The target was bacterial thymidylate synthase.

Target sequence: MIELTTKIVQTPEILAASVDDETMAMDLESNNYYGMGRVGSHIWELLEQPLTIVELCSTLQKKFEVDSETCQRDVLPFVQQLVDEKLVRIVKA

Starting nanobody sequence: EVQLVESGGGLVQPGGSLTLSCAASGSITFFEEMAWYRQAPGKKRELVAGIIEGGMKEYADSVKGRFTISRDNAKNSVYLQMNSLRAEDTAVYYCAVESGIGRNDRHWGQGTLVTVSS

Here is the predicted structure of the unmutated complex.
Amino acid sequence: MIELTTKIVQTPEILAASVDDETMAMDLESNNYYGMGRVGSHIWELLEQPLTIVELCSTLQKKFEVDSETCQRDVLPFVQQLVDEKLVRIVKA
Amino acid sequence: EVQLVESGGGLVQPGGSLTLSCAASGSITFFEEMAWYRQAPGKKRELVAGIIEGGMKEYADSVKGRFTISRDNAKNSVYLQMNSLRAEDTAVYYCAVESGIGRNDRHWGQGTLVTVSS
Repeated sequence: MIELTTKIVQTPEILAASVDDETMAMDLESNNYYGMGRVGSHIWELLEQPLTIVELCSTLQKKFEVDSETCQRDVLPFVQQLVDEKLVRIVKA
Repeated sequence: EVQLVESGGGLVQPGGSLTLSCAASGSITFFEEMAWYRQAPGKKRELVAGIIEGGMKEYADSVKGRFTISRDNAKNSVYLQMNSLRAEDTAVYYCAVESGIGRNDRHWGQGTLVTVSS
């Protein structure tokens, strides 16, 4: 389980392409395909750099109409799903 | 499976208001976006507004300040309050639900026509 202060970054081996603010990602090792909508694509793109949920939400609040608590509550399960699918990885401190 | 039923379209005068509704049924998981898109004749379908389960919202620049998206979790429904309507808002409006990772990307409703005309 990730926490609000866990640093997360994209897994390097994932091929991704964006079309109309949506992302299609492929895991070359598993040959699985993953789709992400507009909000998910923004989060994915931000994770090109190691970030925590708190840092992600600070950036997202510049674009989306949301307070910090709501953002963190919404984003955490999505990022946990990315971790579970190995699309992103945990960066140890 | 997700089924989407839109309602609330119609004919309205410039400066008027309409409320669109979309009721979703079936399996909807966490972090799903519900959204309104529109398509005018001869134009591409474009995003109007999106809202995720927890309440994060996004709007197209062309509708900011005039349209408000909202969600009623008890009714599994999403709404679009459209105020200060203009002729350029005339379009078929589609409700869409976006799944999480690793699924078919989007489910669409049948559309509801909004006509803004004198």

Every structure and every effect on binding described here was computed, and none was tested experimentally.

Once the first round put leucine in place of Gly100 in CDR3 (numbering each chain sequentially), the nanobody became a tighter binder by prediction. The start had no reliable pose, whereas Leu100 lay against the target's Phe78 and made a backbone hydrogen bond with its Gly37. A hydrophobic side chain probably helped anchor the loop, and this variant became the reference.

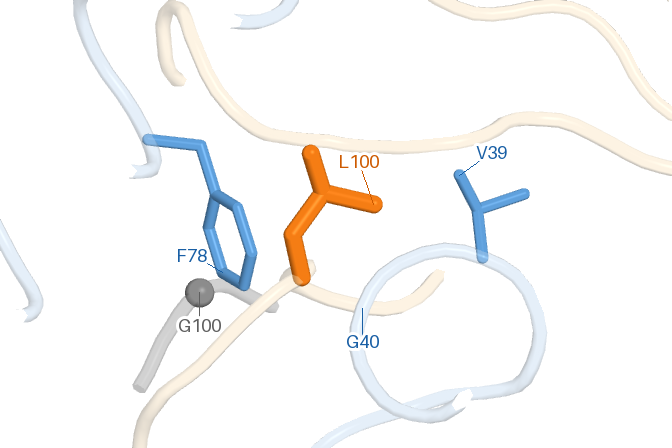
Leucine in place of Gly100, with the old residue gray, the new one orange, and target Val39, Gly40 and Phe78 blue. Each close-up shows one of several predicted models, with close polar atoms joined by dashes; only those that persist from model to model count as bonds in the text.

Valine in place of Asp105, also in CDR3, deserved a look because it improved predicted binding. The aspartate had no lasting contact, while valine rested on target Gly35, Met36 and Gly37, an uncharged stretch that presumably preferred a nonpolar neighbor. Binder Glu58 also gained a salt bridge to target Lys63, though binder Gly55 lost its hydrogen bond to target Asp74. The mutation was kept.

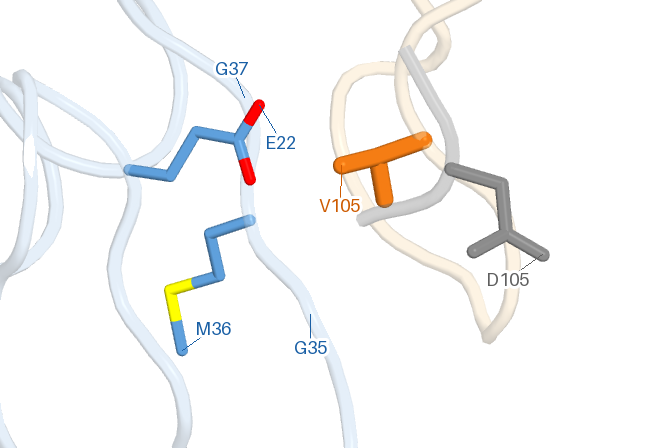
Valine in place of Asp105 near target Glu22, Gly35, Met36 and Gly37, with the old binder overlaid on the new pose.

Computed against the reference, alanine in place of Gly54 in CDR2 came out positive for binding. Glycine had only grazed the target's helix; alanine leaned on Arg73 there and hydrogen-bonded through its backbone to Asp74. Binder Glu53 and Gly55 gained backbone bonds to that same aspartate, suggesting a steadier turn. The alanine was carried forward.

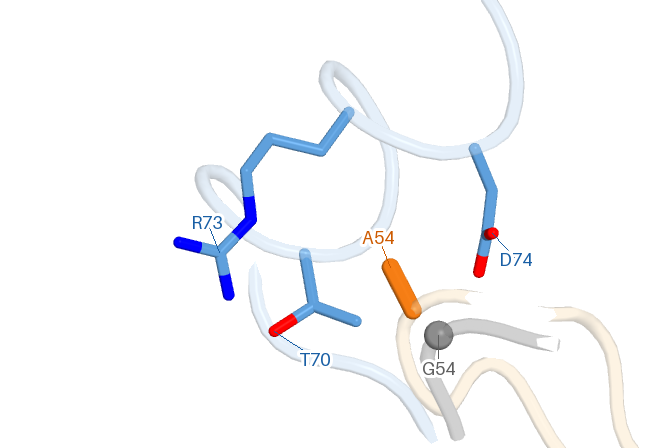
Alanine in place of Gly54, near target Thr70, Arg73 and Asp74.

Serine in place of Ala54 was predicted to be strongly unfavorable. Where alanine had met target Arg73 and Asp74, there was now no dependable pose. The added hydroxyl may have fitted this turn poorly, and alanine stayed.

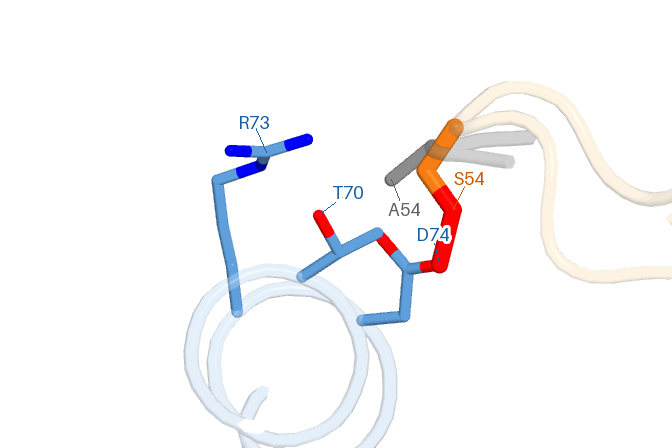
Serine in place of Ala54, near target Thr70, Arg73 and Asp74.

With arginine in place of Ile52, isoleucine in place of Glu98 and threonine in place of Leu100, the modeled binder became far weaker. Ile52 had touched target Val39 and Asp74, Glu98 had brushed target Arg38, and Leu100 had met target Gly37, Val39 and Phe78. The variant could not be placed reliably, and it was dropped with no single mutation to blame.

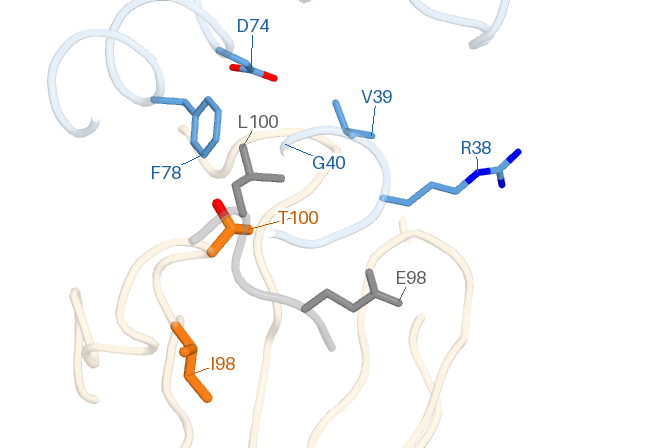
Threonine in place of Leu100 and isoleucine in place of Glu98, with target Arg38, Val39 and Phe78.

Leucine in place of Met56, arginine in place of Lys57 and aspartate in place of Glu58 merited attention because together they severely impaired predicted binding. On the target, the methionine had nestled among Phe64, Val66, Cys71 and Asp74, the lysine had paired backbones with Glu65, and the glutamate had bridged to Arg38 and Lys63. No credible pose remained, hinting that shape and reach mattered somewhere in this CDR2 stretch. The reference stood.

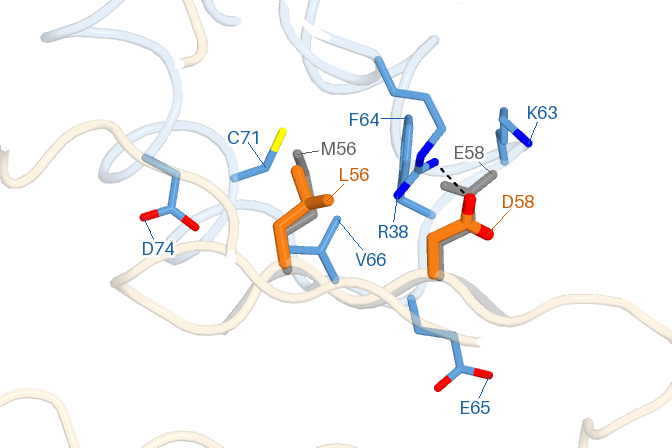
Leucine in place of Met56 and aspartate in place of Glu58, with target Arg38, Lys63, Phe64, Val66, Cys71 and Asp74.

Set against the reference, leucine in place of Ile52 gave a computed gain in binding. Both isomers touched target Val39 and Asp74, so their own contacts did not explain it, although binder Leu100 now reached target Gly40. Leu52 joined the reference.

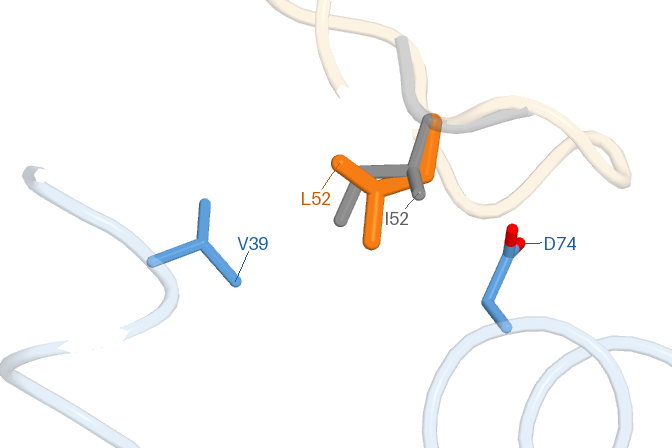
Leucine in place of Ile52, near target Val39 and Asp74.

Asparagine in place of Lys57 was modeled as highly unfavorable. The backbone hydrogen bond to target Glu65 gave way to a glancing touch, and binder Val105 left target Gly37. Since the lost bond belonged to the main chain, asparagine may have altered the local conformation. Lysine was retained.

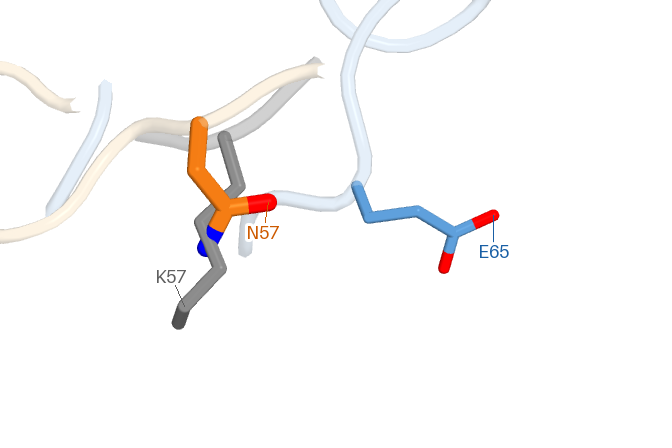
Asparagine in place of Lys57, beside target Glu65.

Once the next round introduced alanine in place of Phe30, leucine in place of Phe31 and aspartate in place of Glu53, predicted binding tightened. Neither CDR1 phenylalanine had held a steady contact, but both smaller residues reached target Pro77, and Leu31 also met target Phe78 and Gln81. Position 53 kept its backbone bond to target Asp74. In CDR3, Glu98 gained a salt bridge to target Arg38 and Ser99 a backbone bond to target Gly37, while Leu100 and Val105 lost some packing. Smaller side chains may have let CDR1 settle against the helix, but the credit belonged to the whole set, which was carried forward.

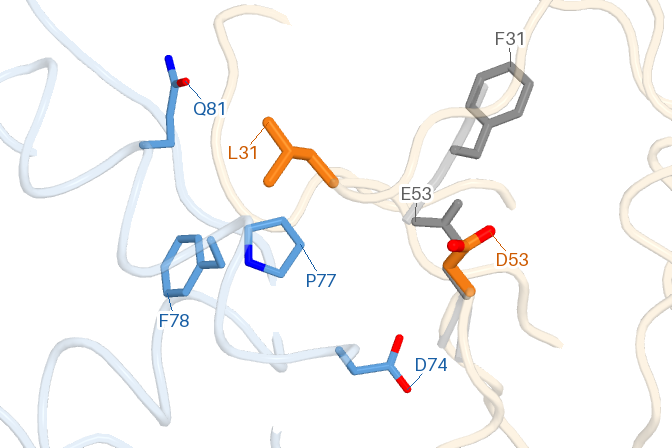
Leucine in place of Phe31 and aspartate in place of Glu53 near target Asp74, Pro77, Phe78 and Gln81, with the old binder overlaid on the new pose.

Tyrosine in place of Leu31 was instructive because it hardly moved predicted binding. The tyrosine gave up leucine's contacts, and binder Ala30 left target Pro77. Gains in CDR3, including a salt bridge from Arg106 to target Asp21, may have compensated. Leucine stayed.

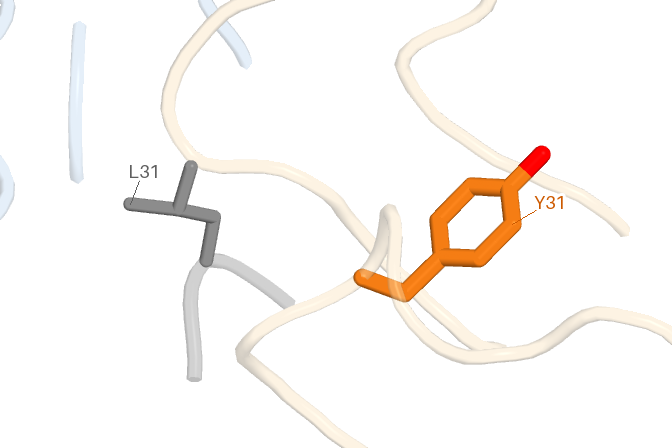
Tyrosine in place of Leu31, with the old binder overlaid on the new pose.

Computed against the reference, tyrosine in place of Glu33 came out about flat for binding. This CDR1 position traded a salt bridge with target Arg38 for packing against target Val39, while binder Leu47 and Leu52 lost their respective contacts with those residues. The exchange apparently broke even and was not adopted.

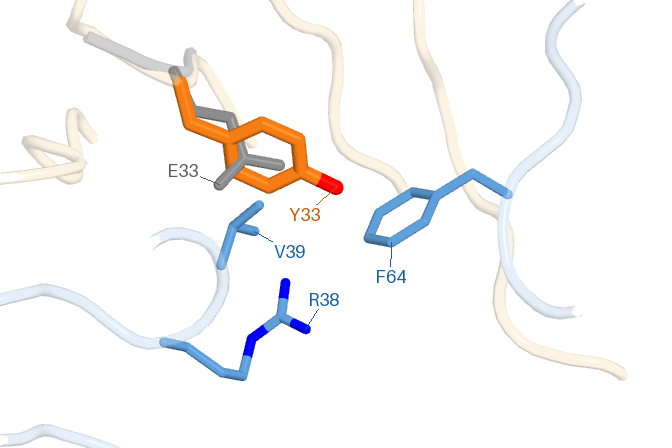
Tyrosine in place of Glu33, near target Arg38, Val39 and Phe64.

Histidine in place of Glu58, glycine in place of Leu100 and serine in place of Gly102 were together predicted to be very unfavorable. Histidine still touched target Phe64 but lacked the bridge to target Arg38, and glycine only skimmed the surface leucine had occupied. Serine preserved the backbone bond to target Gly35. Either loss could have mattered, and the set was discarded.

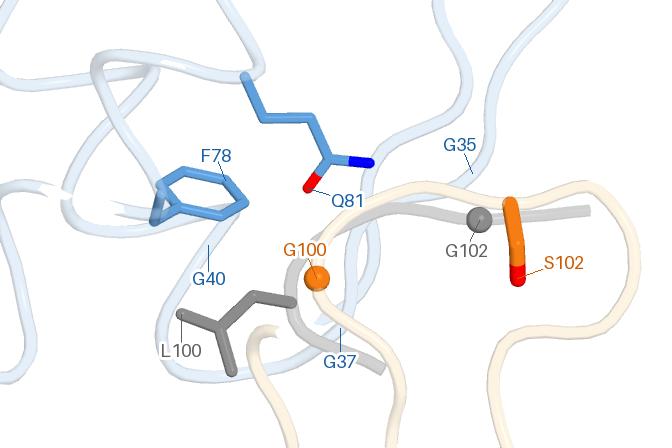
Glycine in place of Leu100 and serine in place of Gly102, with target Gly35, Gly37, Gly40 and Phe78.

With arginine in place of Ala54, arginine in place of Lys57 and alanine in place of Leu100, expected binding became far weaker. Arg54 brought a like charge close to target Arg73, and its neighbors lost their backbone bonds to target Asp74. Arg57 kept the bond to target Glu65, while Ala100 held target Phe78 but lost target Gly37 and Gly40. Repulsion and lost contacts were both plausible causes, and the reference held.

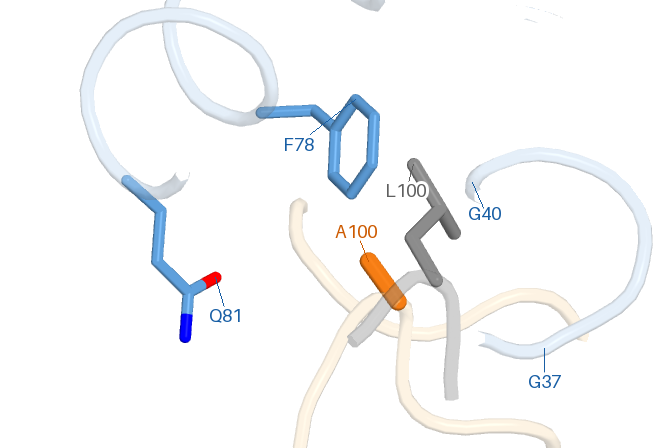
Alanine in place of Leu100, near target Gly37, Gly40, Phe78 and Gln81.

Lysine in place of Glu98 was worth examining because it sharply impaired modeled binding. Its salt bridge switched from the target's Arg38 to its Glu22, binder Glu33 lost its own bridge to Arg38, and CDR1 shed some packing. A positive charge seemed ill suited beside that arginine, so glutamate remained.

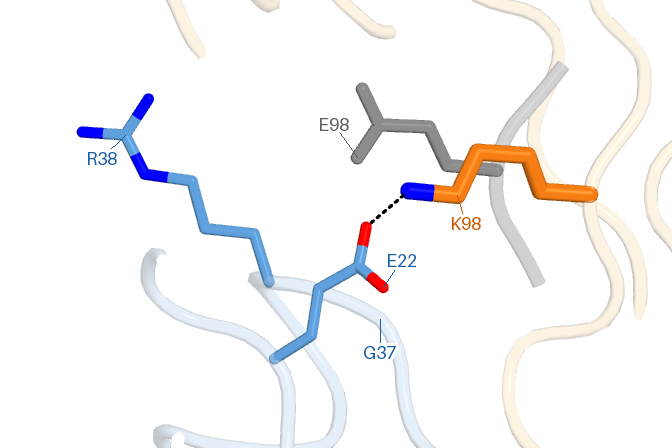
Lysine in place of Glu98, near target Glu22, Gly37 and Arg38.

Compared with the reference, aspartate in place of Glu98 left computed binding about level. The shorter acid still bridged to target Arg38, suggesting that charge mattered more than length here. The reference was unchanged.

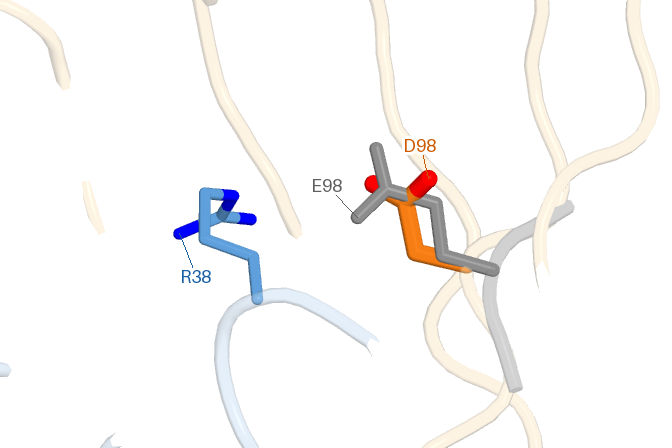
Aspartate in place of Glu98, beside target Arg38.

Phenylalanine in place of Asp53 had essentially no predicted effect. Both residues bonded to target Asp74 through the backbone, which probably explained why such different side chains were tolerated. Aspartate stayed.

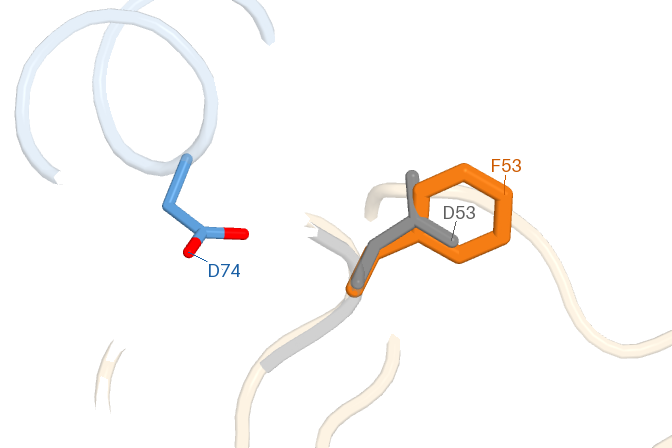
Phenylalanine in place of Asp53, beside target Asp74.

Once glutamine stood in place of Leu100, the nanobody was predicted to be a weaker binder. Glutamine kept the contacts with target Gly37 and Phe78 and added hydrogen bonds to the backbone of target Val39 and Gly40. These perhaps failed to repay the cost of burying a polar amide, and binder Glu98 also came near the like charge of target Glu22. Leucine was retained.

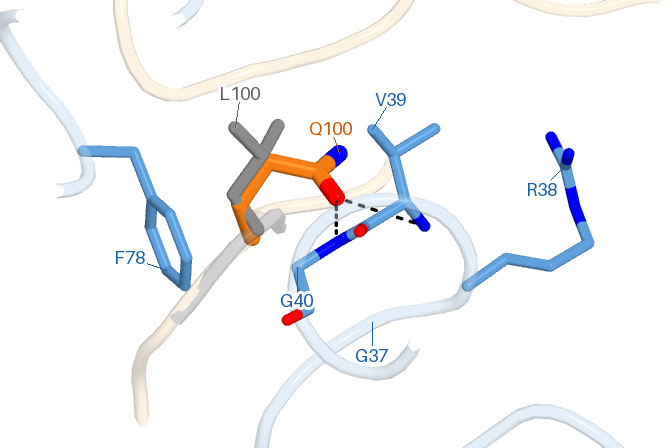
Glutamine in place of Leu100, near target Gly37, Val39, Gly40 and Phe78.

Tyrosine in place of Glu58 deserved attention because it greatly reduced predicted binding. The ring lay against target Arg38, Val39 and Phe64, but the arginine lost its salt bridges to binder positions 33, 58 and 98, and binder Ser99 lost its bond to target Gly37. Extra packing apparently could not replace that network, and the mutation was dropped.

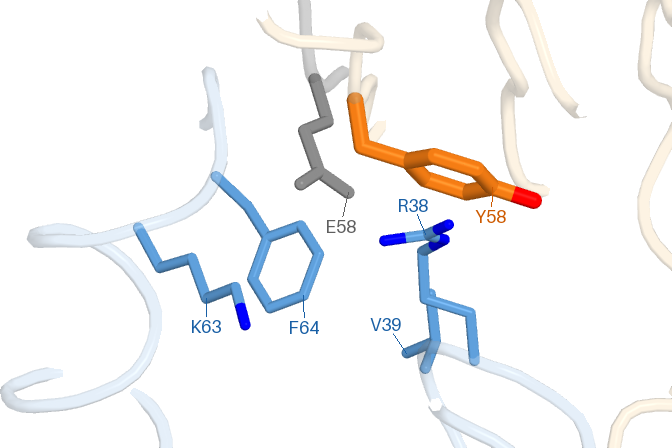
Tyrosine in place of Glu58, near target Arg38, Val39, Lys63 and Phe64.

The best design overall was the reference from round nine, which differed from the start by Ala30, Leu31, Leu52, Asp53, Ala54, Leu100 and Val105. It ranked far above the start in predicted binding, and its interface was modeled with confidence.

Final sequence: EVQLVESGGGLVQPGGSLTLSCAASGSITALEEMAWYRQAPGKKRELVAGILDAGMKEYADSVKGRFTISRDNAKNSVYLQMNSLRAEDTAVYYCAVESLIGRNVRHWGQGTLVTVSS

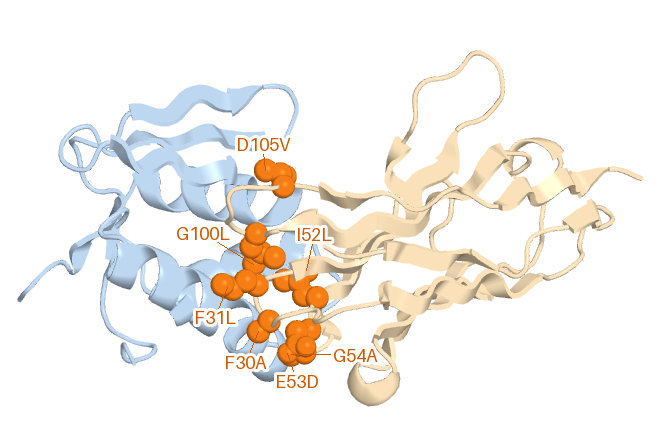
The final complex, with the target pale blue, the binder pale orange and the side chains that differ from the start as orange spheres.

So what did this target want? In CDR3, the predictions favored leucine at 100 against target Phe78 and valine at 105 against target Met36, with backbone bonds to target Gly35 and Gly37. In CDR2, they favored leucine at 52 and alanine at 54, in a turn offering its backbone to target Asp74. Lys57 was preferred to asparagine, and Met56 packed broadly, though it was never varied alone. Around target Arg38, they favored glutamate at binder position 58 and either acid at 98.

Binder positions 31, 33 and 53 each tolerated an aromatic replacement. The predictions argued against serine at 54, tyrosine at 58, a positive charge at 98, and glycine or glutamine at 100, even where the replacement made new contacts.